Q: Which surface of this Streptomyces winged helix-turn-helix transcriptional regulator does the antibody Fv cover?

Target: MTRSRAHDPNVCGVTAAIAVIDGKWKTALLWTLETGPRRPGEMRRMLPGLTEKVLTQALREMEEDGLVLREVHDVRPLKTVYSLTGFGRDLCAALAPLSDWGHRRLDGMAARVPVETAVRQDL

Starting Fv, numbered sequentially along each chain: VH: EVQLQQSGADLVKPGASVKLSCTASGFSFTSYYMHWVKQRPEQGLEWIGRILPVNGSTKYDPKFQGKATITTDTSSNTAYLQLSSLTSEDTAVYYCASGFTFLTDVMLYWGQGTSVTVSS VL: DIQMTQSPASLSASVGETVTITCRASGNINNELAWYQQKQGKSPQLLVYSADILADGVPSRFSGSGSGTQYSLKINSLQPEDFGSYYCQHYSGSSSTFGGGTKLEIK

Backbone model:
Amino acid sequence: MTRSRAHDPNVCGVTAAIAVIDGKWKTALLWTLETGPRRPGEMRRMLPGLTEKVLTQALREMEEDGLVLREVHDVRPLKTVYSLTGFGRDLCAALAPLSDWGHRRLDGMAARVPVETAVRQDL
Amino acid sequence: EVQLQQSGADLVKPGASVKLSCTASGFSFTSYYMHWVKQRPEQGLEWIGRILPVNGSTKYDPKFQGKATITTDTSSNTAYLQLSSLTSEDTAVYYCASGFTFLTDVMLYWGQGTSVTVSS
Amino acid sequence: DIQMTQSPASLSASVGETVTITCRASGNINNELAWYQQKQGKSPQLLVYSADILADGVPSRFSGSGSGTQYSLKINSLQPEDFGSYYCQHYSGSSSTFGGGTKLEIK
Repeated sequence: MTRSRAHDPNVCGVTAAIAVIDGKWKTALLWTLETGPRRPGEMRRMLPGLTEKVLTQALREMEEDGLVLREVHDVRPLKTVYSLTGFGRDLCAALAPLSDWGHRRLDGMAARVPVETAVRQDL
Repeated sequence: EVQLQQSGADLVKPGASVKLSCTASGFSFTSYYMHWVKQRPEQGLEWIGRILPVNGSTKYDPKFQGKATITTDTSSNTAYLQLSSLTSEDTAVYYCASGFTFLTDVMLYWGQGTSVTVSS
Repeated sequence: DIQMTQSPASLSASVGETVTITCRASGNINNELAWYQQKQGKSPQLLVYSADILADGVPSRFSGSGSGTQYSLKINSLQPEDFGSYYCQHYSGSSSTFGGGTKLEIK
């Protein structure tokens, strides 16, 4: 089933941005690509538990959303490399204040949970 | 190409203050952490703190609270480190560094370092 | 709050040898660990991040490993350009802590 990307007049900018990073792996894939172009195998090694099927689908969606560029090099063997587009890098930059907010929240949680209770915390 | 260019060496007297600069070229730094790192010859690298220029958010290692103040001027792509009440313990090389990434807080790019010497 | 204990503080080795440098964290750091090389008179350079991810342009004779509280940097087949100082770094919550460093000298 193909995701709809048609403009929805009830979608605000924040909701639109969240939709392109929605799901378990897309933020992590942005992480893998921020430090340089990657082959699919490199991304899987960086993200244990990511299956080839899930990676391929996520990358396809990110390509459809204009976030990544897929390049095929060298005919034998084929070498597929992904990199961030300018738009993908713009998204990463737009996420920086949100990441900073998240880090401050995590610091606050660590201060409220002592080391010994943090080791035994269930959730 | 991304470059971090730091201000020149300083010789200062005890009790004074110094303000070091670090200017990014190759792209805008407003959305990325800029870090400052101290290096005395025999004590290795010490993280001082960092700033997120877009909102001015700072965080410091407790050892540098009250000693260091990190600021930015986003219009000139420049970060600053001010060190107050200088003592001989502040004699060191000071680096600015950034990864220019938001998801990984590693220091991929480093300035050339600024030597500060505190002597009577 | 995490403290990083790096060992050894200094190490002498010959070209062609394999060496290992270790860092221990005072608590679980979930692979948020980097390694830097600093040649004398130069700025540090990133070698490894996320415990085992080699930075672009770093020779494959370098490798990182570890998990939890214990991490290692291994340098296979030392070259003359590998001598210098090495630092581990824990990075978490936008903060950072460096290990004490290892000076690698030619024997």

A: A mostly helical one. Heavy-chain CDR-H3 lies against a largely hydrophobic patch around target W31, C92 and L95, beside E34. Heavy-chain Y33 and R50 hold target D100, while the light chain reaches target T35, R38 and M46. All structures and binding effects here are computed predictions, not laboratory measurements.

Q: Round one combines heavy-chain D105P in CDR-H3 with light-chain S92W in CDR-L3. Neither original residue has a steady target contact. Would you expect this to help engagement?

A: Yes, it is predicted to help, and this becomes the working design. Light-chain W92 rests against target H103 and L106 and hydrogen-bonds to D107, while the proline makes no lasting contact. The large ring plausibly fills unused space, though neither replacement can take sole credit.

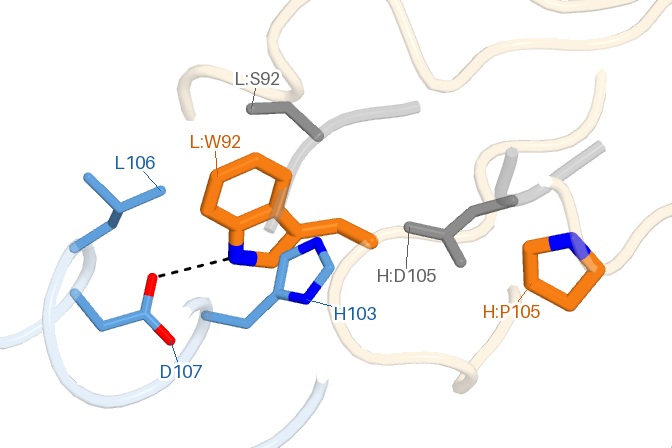
Light-chain S92W and heavy-chain D105P, with old side chains gray, new ones orange, and target H103, L106 and D107 blue. These views use one predicted model apiece and draw its polar contacts as dashes; the text goes by what most predictions agree on, which may be fewer bonds.

Q: Heavy-chain Y32 in CDR-H1 hydrogen-bonds to target R89, and heavy-chain T101 in CDR-H3 touches target E34 and T35. How would you categorise Y32F/T101K?

A: As strongly affinity-reducing in the prediction. No reliable pose emerges, so contacts cannot show whether the missing hydroxyl or the long lysine is responsible.

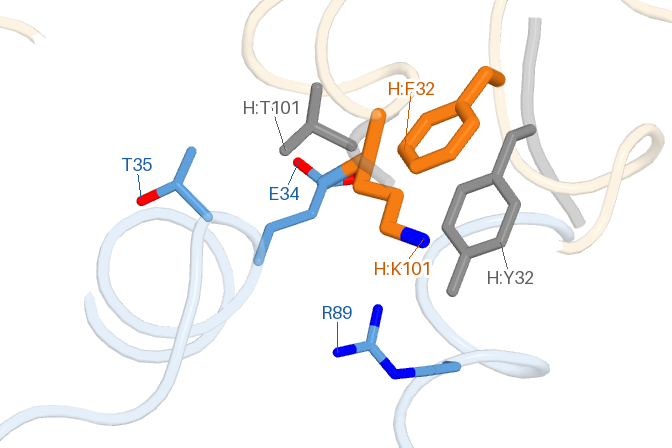
Heavy-chain Y32F/T101K with target E34, T35 and R89.

Q: How does heavy-chain Y32E, changing that same partner of target R89, affect recognition?

A: Predicted recognition suffers, although the glutamate forms a salt bridge with R89. Perhaps an exposed charge pair cannot make up for the tyrosine ring.

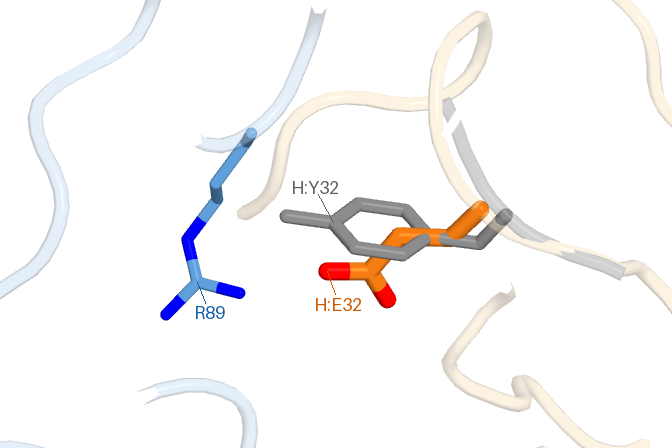
Heavy-chain Y32E with target R89.

Q: Heavy-chain T101V alters the threonine lying against target E34 and T35. Which binds more strongly, variant or working design?

A: The working design is predicted to. Valine touches target A93 instead and bonds to E34 through its backbone. Threonine's hydroxyl may suit this polar edge better than a methyl group.

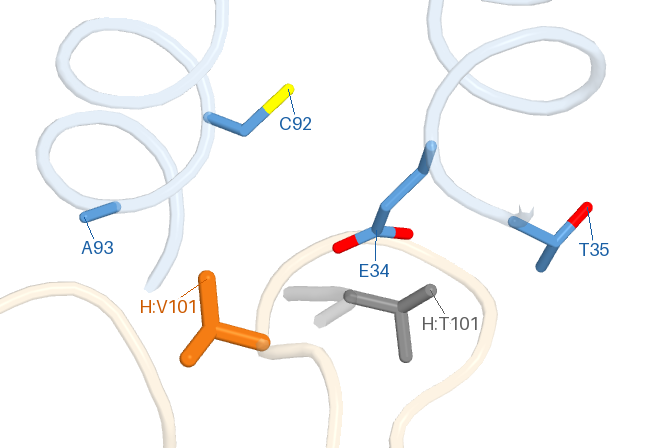
Heavy-chain T101V with target E34, T35, C92 and A93.

Q: Heavy-chain N55 in CDR-H2 now only grazes target P97, and heavy-chain F100 in CDR-H3 brushes target E34 and R89. Should N55V/F100Y help engagement?

A: No, it is expected to hinder it. The tyrosine settles against target E34 and T35, while the valine finds no steady partner. Extra bulk beside E34 may be unwelcome, but either replacement could be responsible.

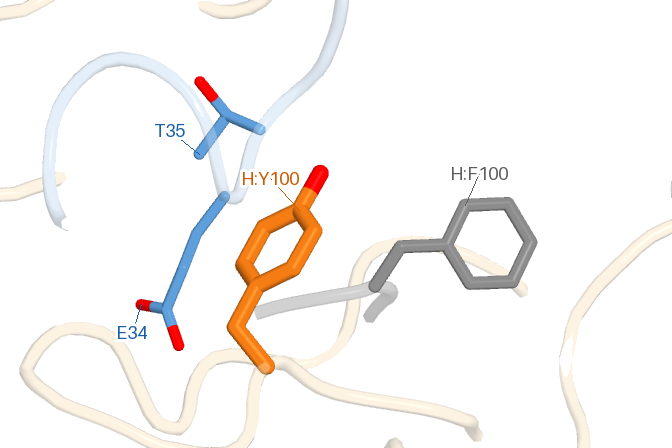
Heavy-chain F100Y with target E34 and T35, the old binder laid onto the new pose.

Q: Heavy-chain L103 in CDR-H3 contacts target L30, W31 and E34, with a backbone hydrogen bond to E34. Categorise heavy-chain Y32F/L103P, which also removes the hydroxyl near target R89.

A: Strongly affinity-reducing, as modelled, with no dependable pose. Proline lacks a backbone NH and could disrupt the E34 bond, although Y32F appears in both rounds that lose the pose.

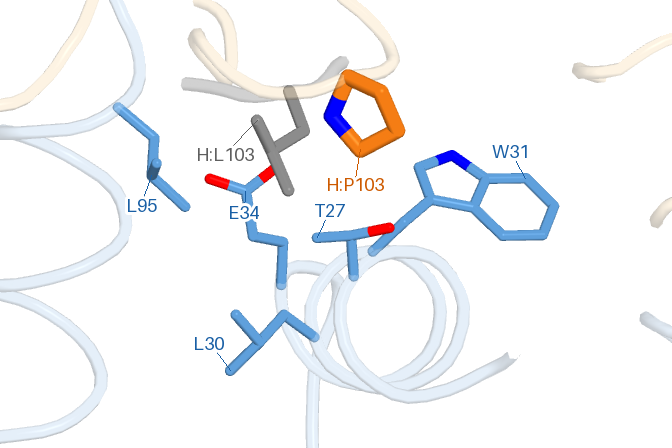
Heavy-chain L103P with target T27, L30, W31, E34 and L95.

Q: What happens to recognition with heavy-chain L103F, on that same patch, plus light-chain E32K, which replaces a CDR-L1 hydrogen-bond partner of target H103?

A: Predicted recognition improves, and both join the working design. The pose shifts, and the phenylalanine keeps leucine's neighbours while reaching target C92 and L95. The lysine has no steady contact here, and heavy-chain Y33 bonds to target H103. Fuller coverage of the hydrophobic patch is a likely contributor.

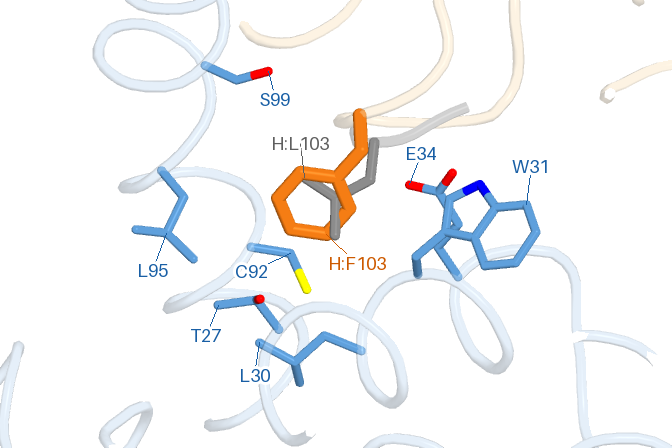
Heavy-chain L103F with target L30, W31, E34, C92 and L95.

Q: Heavy-chain F100 now leans on target T35. How does F100L rank against the working design?

A: The variant is predicted to bind more strongly and is carried forward. Leucine merely skims target E34, but heavy-chain Y32 and F102 gain contacts with target R89, and heavy-chain L52 with target P97. A smaller residue may let the surrounding loops settle.

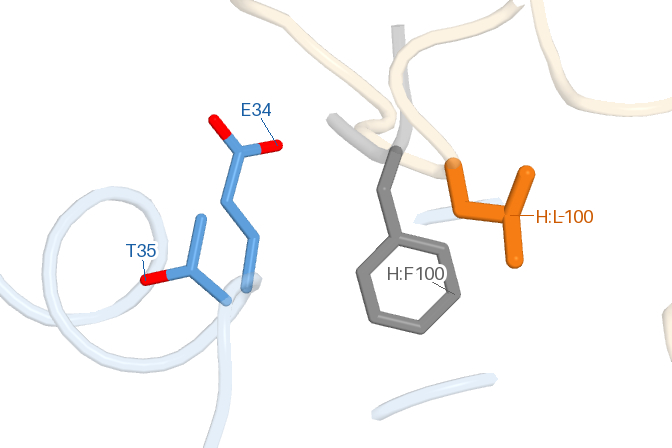
Heavy-chain F100L with target E34 and T35.

Q: Heavy-chain F103 now also reaches target L123, while light-chain K32 salt-bridges target D122 and bonds to the Q121 backbone. Would reverting both, through heavy-chain F103L and light-chain K32E, help engagement?

A: No, it is expected to hinder it greatly. The pose moves, leucine retains only target E34, and the glutamate returns to target H103. Heavy-chain Y33 lets go of target D100. Lost hydrophobic cover and the lost charge pair may both matter.

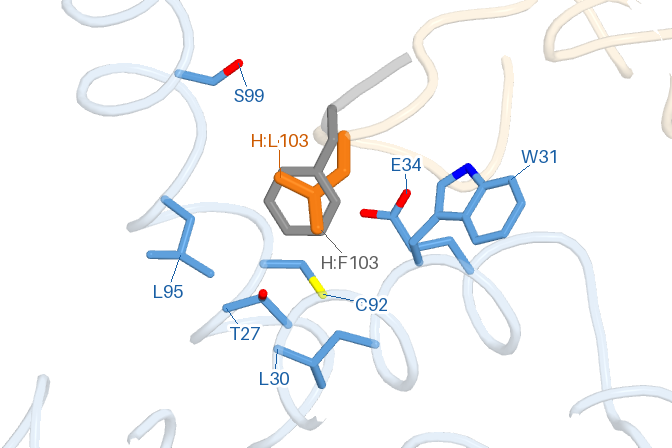
Heavy-chain F103L with target L30, W31, E34, C92 and L95.

Q: Light-chain W92 rests on target L106. Categorise light-chain W92Y together with heavy-chain F103L at the hydrophobic patch.

A: The prediction is sharply affinity-reducing. Tyrosine scarcely reaches target D107, and leucine keeps just target W31 and the backbone bond to E34. Both smaller side chains probably leave gaps.

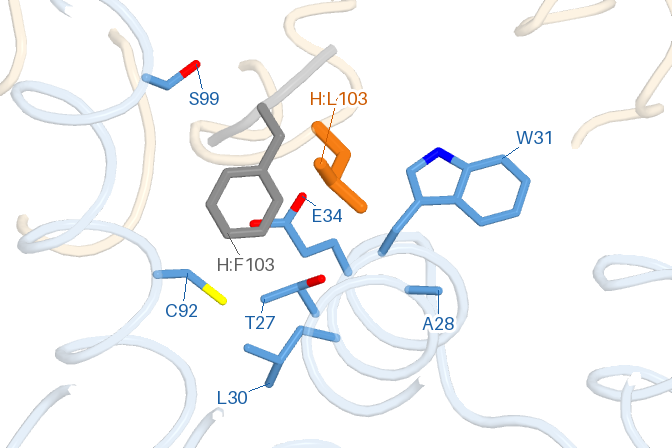
Heavy-chain F103L with target T27, A28, L30, W31, E34 and C92.

Q: Heavy-chain F102 lies against target R89, C92 and A93, its backbone bonded to E34. Light-chain G93 grazes target H103, L106 and D107. How do heavy-chain F102L and light-chain G93S affect recognition?

A: Modelled recognition suffers badly. Leucine keeps the backbone bond and touches target C92 and L95, while serine makes only glancing contact. The pose shifts, detaching heavy-chain Y32 and Y33 from target R89 and D100. The ring, the glycine's flexibility, or both may help seat the antibody.

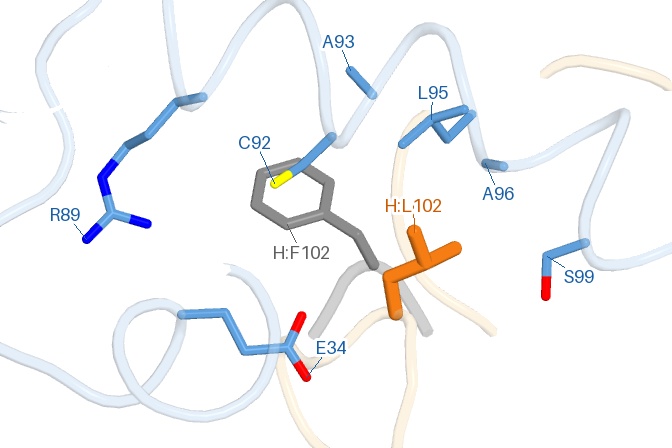
Heavy-chain F102L with target E34, R89, C92, A93 and L95.

Q: Light-chain Y49, in the framework, hydrogen-bonds to target R38. Rank light-chain Y49A plus heavy-chain F103R, on the hydrophobic patch, against the working design.

A: The working design is predicted to bind far more strongly. In a shifted pose, arginine retains target W31, L123 and the E34 backbone bond but loses L30, C92 and L95. Alanine only brushes target T35. A charge probably suits this patch poorly, though losing the tyrosine may also cost.

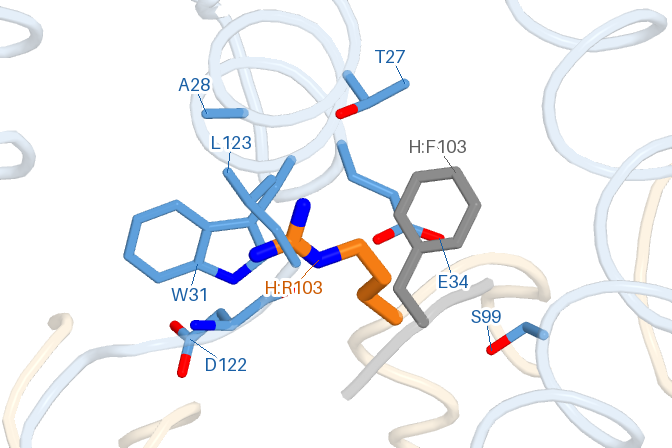
Heavy-chain F103R with target W31, E34, D122 and L123.

Q: Light-chain S94 in CDR-L3 touches target H103 and R104 and bonds to D107 through both side chain and backbone. Should S94G help engagement?

A: No, it is predicted to hinder it severely. Glycine barely reaches target H103, the D107 bonds vanish, and heavy-chain S57 loses target R104. The serine seems to anchor this loop to the helix.

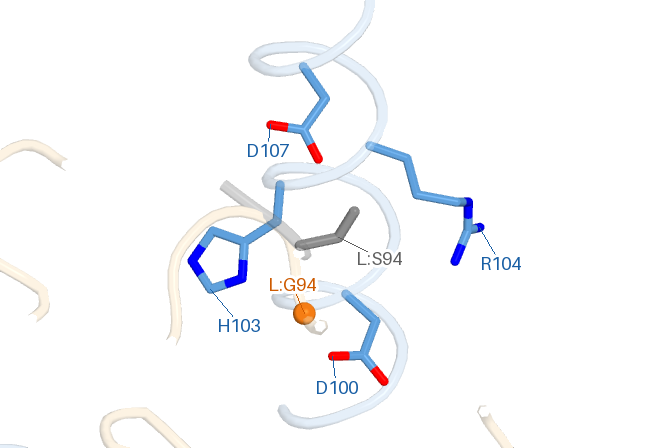
Light-chain S94G with target D100, H103, R104 and D107.

Q: Categorise heavy-chain F103L alone, removing the ring that spans target L30, W31, E34, C92, L95 and L123.

A: Strongly affinity-reducing, by prediction. Leucine holds only target W31, and the contacts of heavy-chain Y32 and F102 with target R89 disappear. This round isolates the phenylalanine's contribution, which likely comes from bridging the patch.

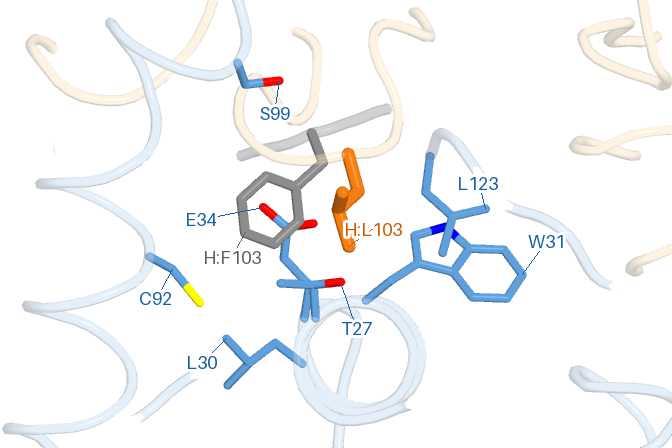
Heavy-chain F103L with target L30, W31, E34, C92 and L123.

Q: What does light-chain W92L, replacing the ring on target L106, do to recognition?

A: Predicted recognition falls steeply. Leucine makes no steady contact, and heavy-chain S57 and T58 lose their bonds to target R104. Tryptophan's reach apparently supports both chains along this helix.

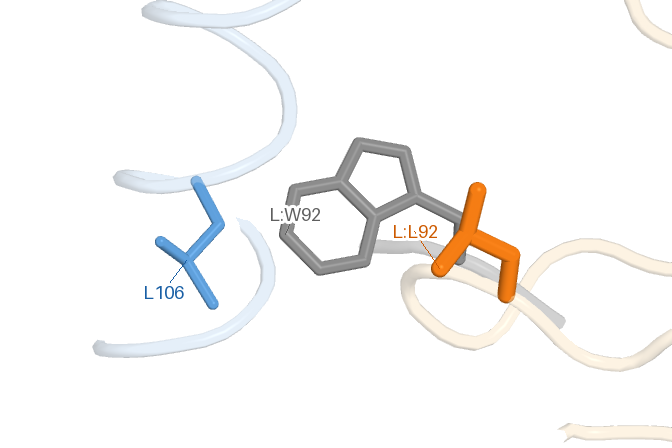
Light-chain W92L with target L106.

Q: Which design comes out best overall?

A: The one from round eight, carrying heavy-chain F100L/L103F/D105P and light-chain E32K/S92W. It is predicted to bind far better than the start, with a confidently modelled interface.

Its sequence: VH: EVQLQQSGADLVKPGASVKLSCTASGFSFTSYYMHWVKQRPEQGLEWIGRILPVNGSTKYDPKFQGKATITTDTSSNTAYLQLSSLTSEDTAVYYCASGLTFFTPVMLYWGQGTSVTVSS VL: DIQMTQSPASLSASVGETVTITCRASGNINNKLAWYQQKQGKSPQLLVYSADILADGVPSRFSGSGSGTQYSLKINSLQPEDFGSYYCQHYWGSSSTFGGGTKLEIK

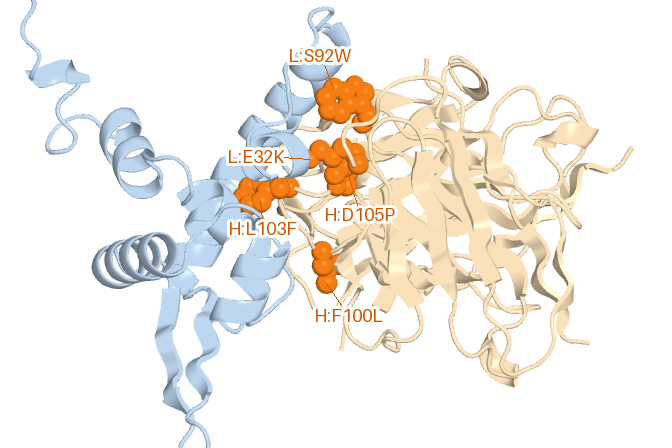
The whole final complex, with the target pale blue, the binder pale orange, and side chains that differ from the start as orange spheres.

Q: What does this target want from a binder?

A: The predictions favor phenylalanine at heavy-chain 103, covering target L30, W31, C92 and L95, with the loop's backbone free to bond to E34. Nearby in the heavy chain they favor leucine at 100, threonine at 101 and, less certainly, phenylalanine at 102. Heavy-chain Y32 supplies a polar partner for target R89, as heavy-chain Y33 and R50 do for target D100.

In the light chain, they favor a large tryptophan at 92 against target L106 and a hydrogen-bonding serine at 94 for target D107. Light-chain K32 pairs with target D122, although its benefit, like that of heavy-chain P105, is never isolated.

They argue against shrinking heavy-chain F103 or light-chain W92 and S94, and probably against charge or proline at heavy-chain 103. A new contact alone is a poor guide, since the variant that gains a salt bridge through heavy-chain Y32E is still predicted to bind less well.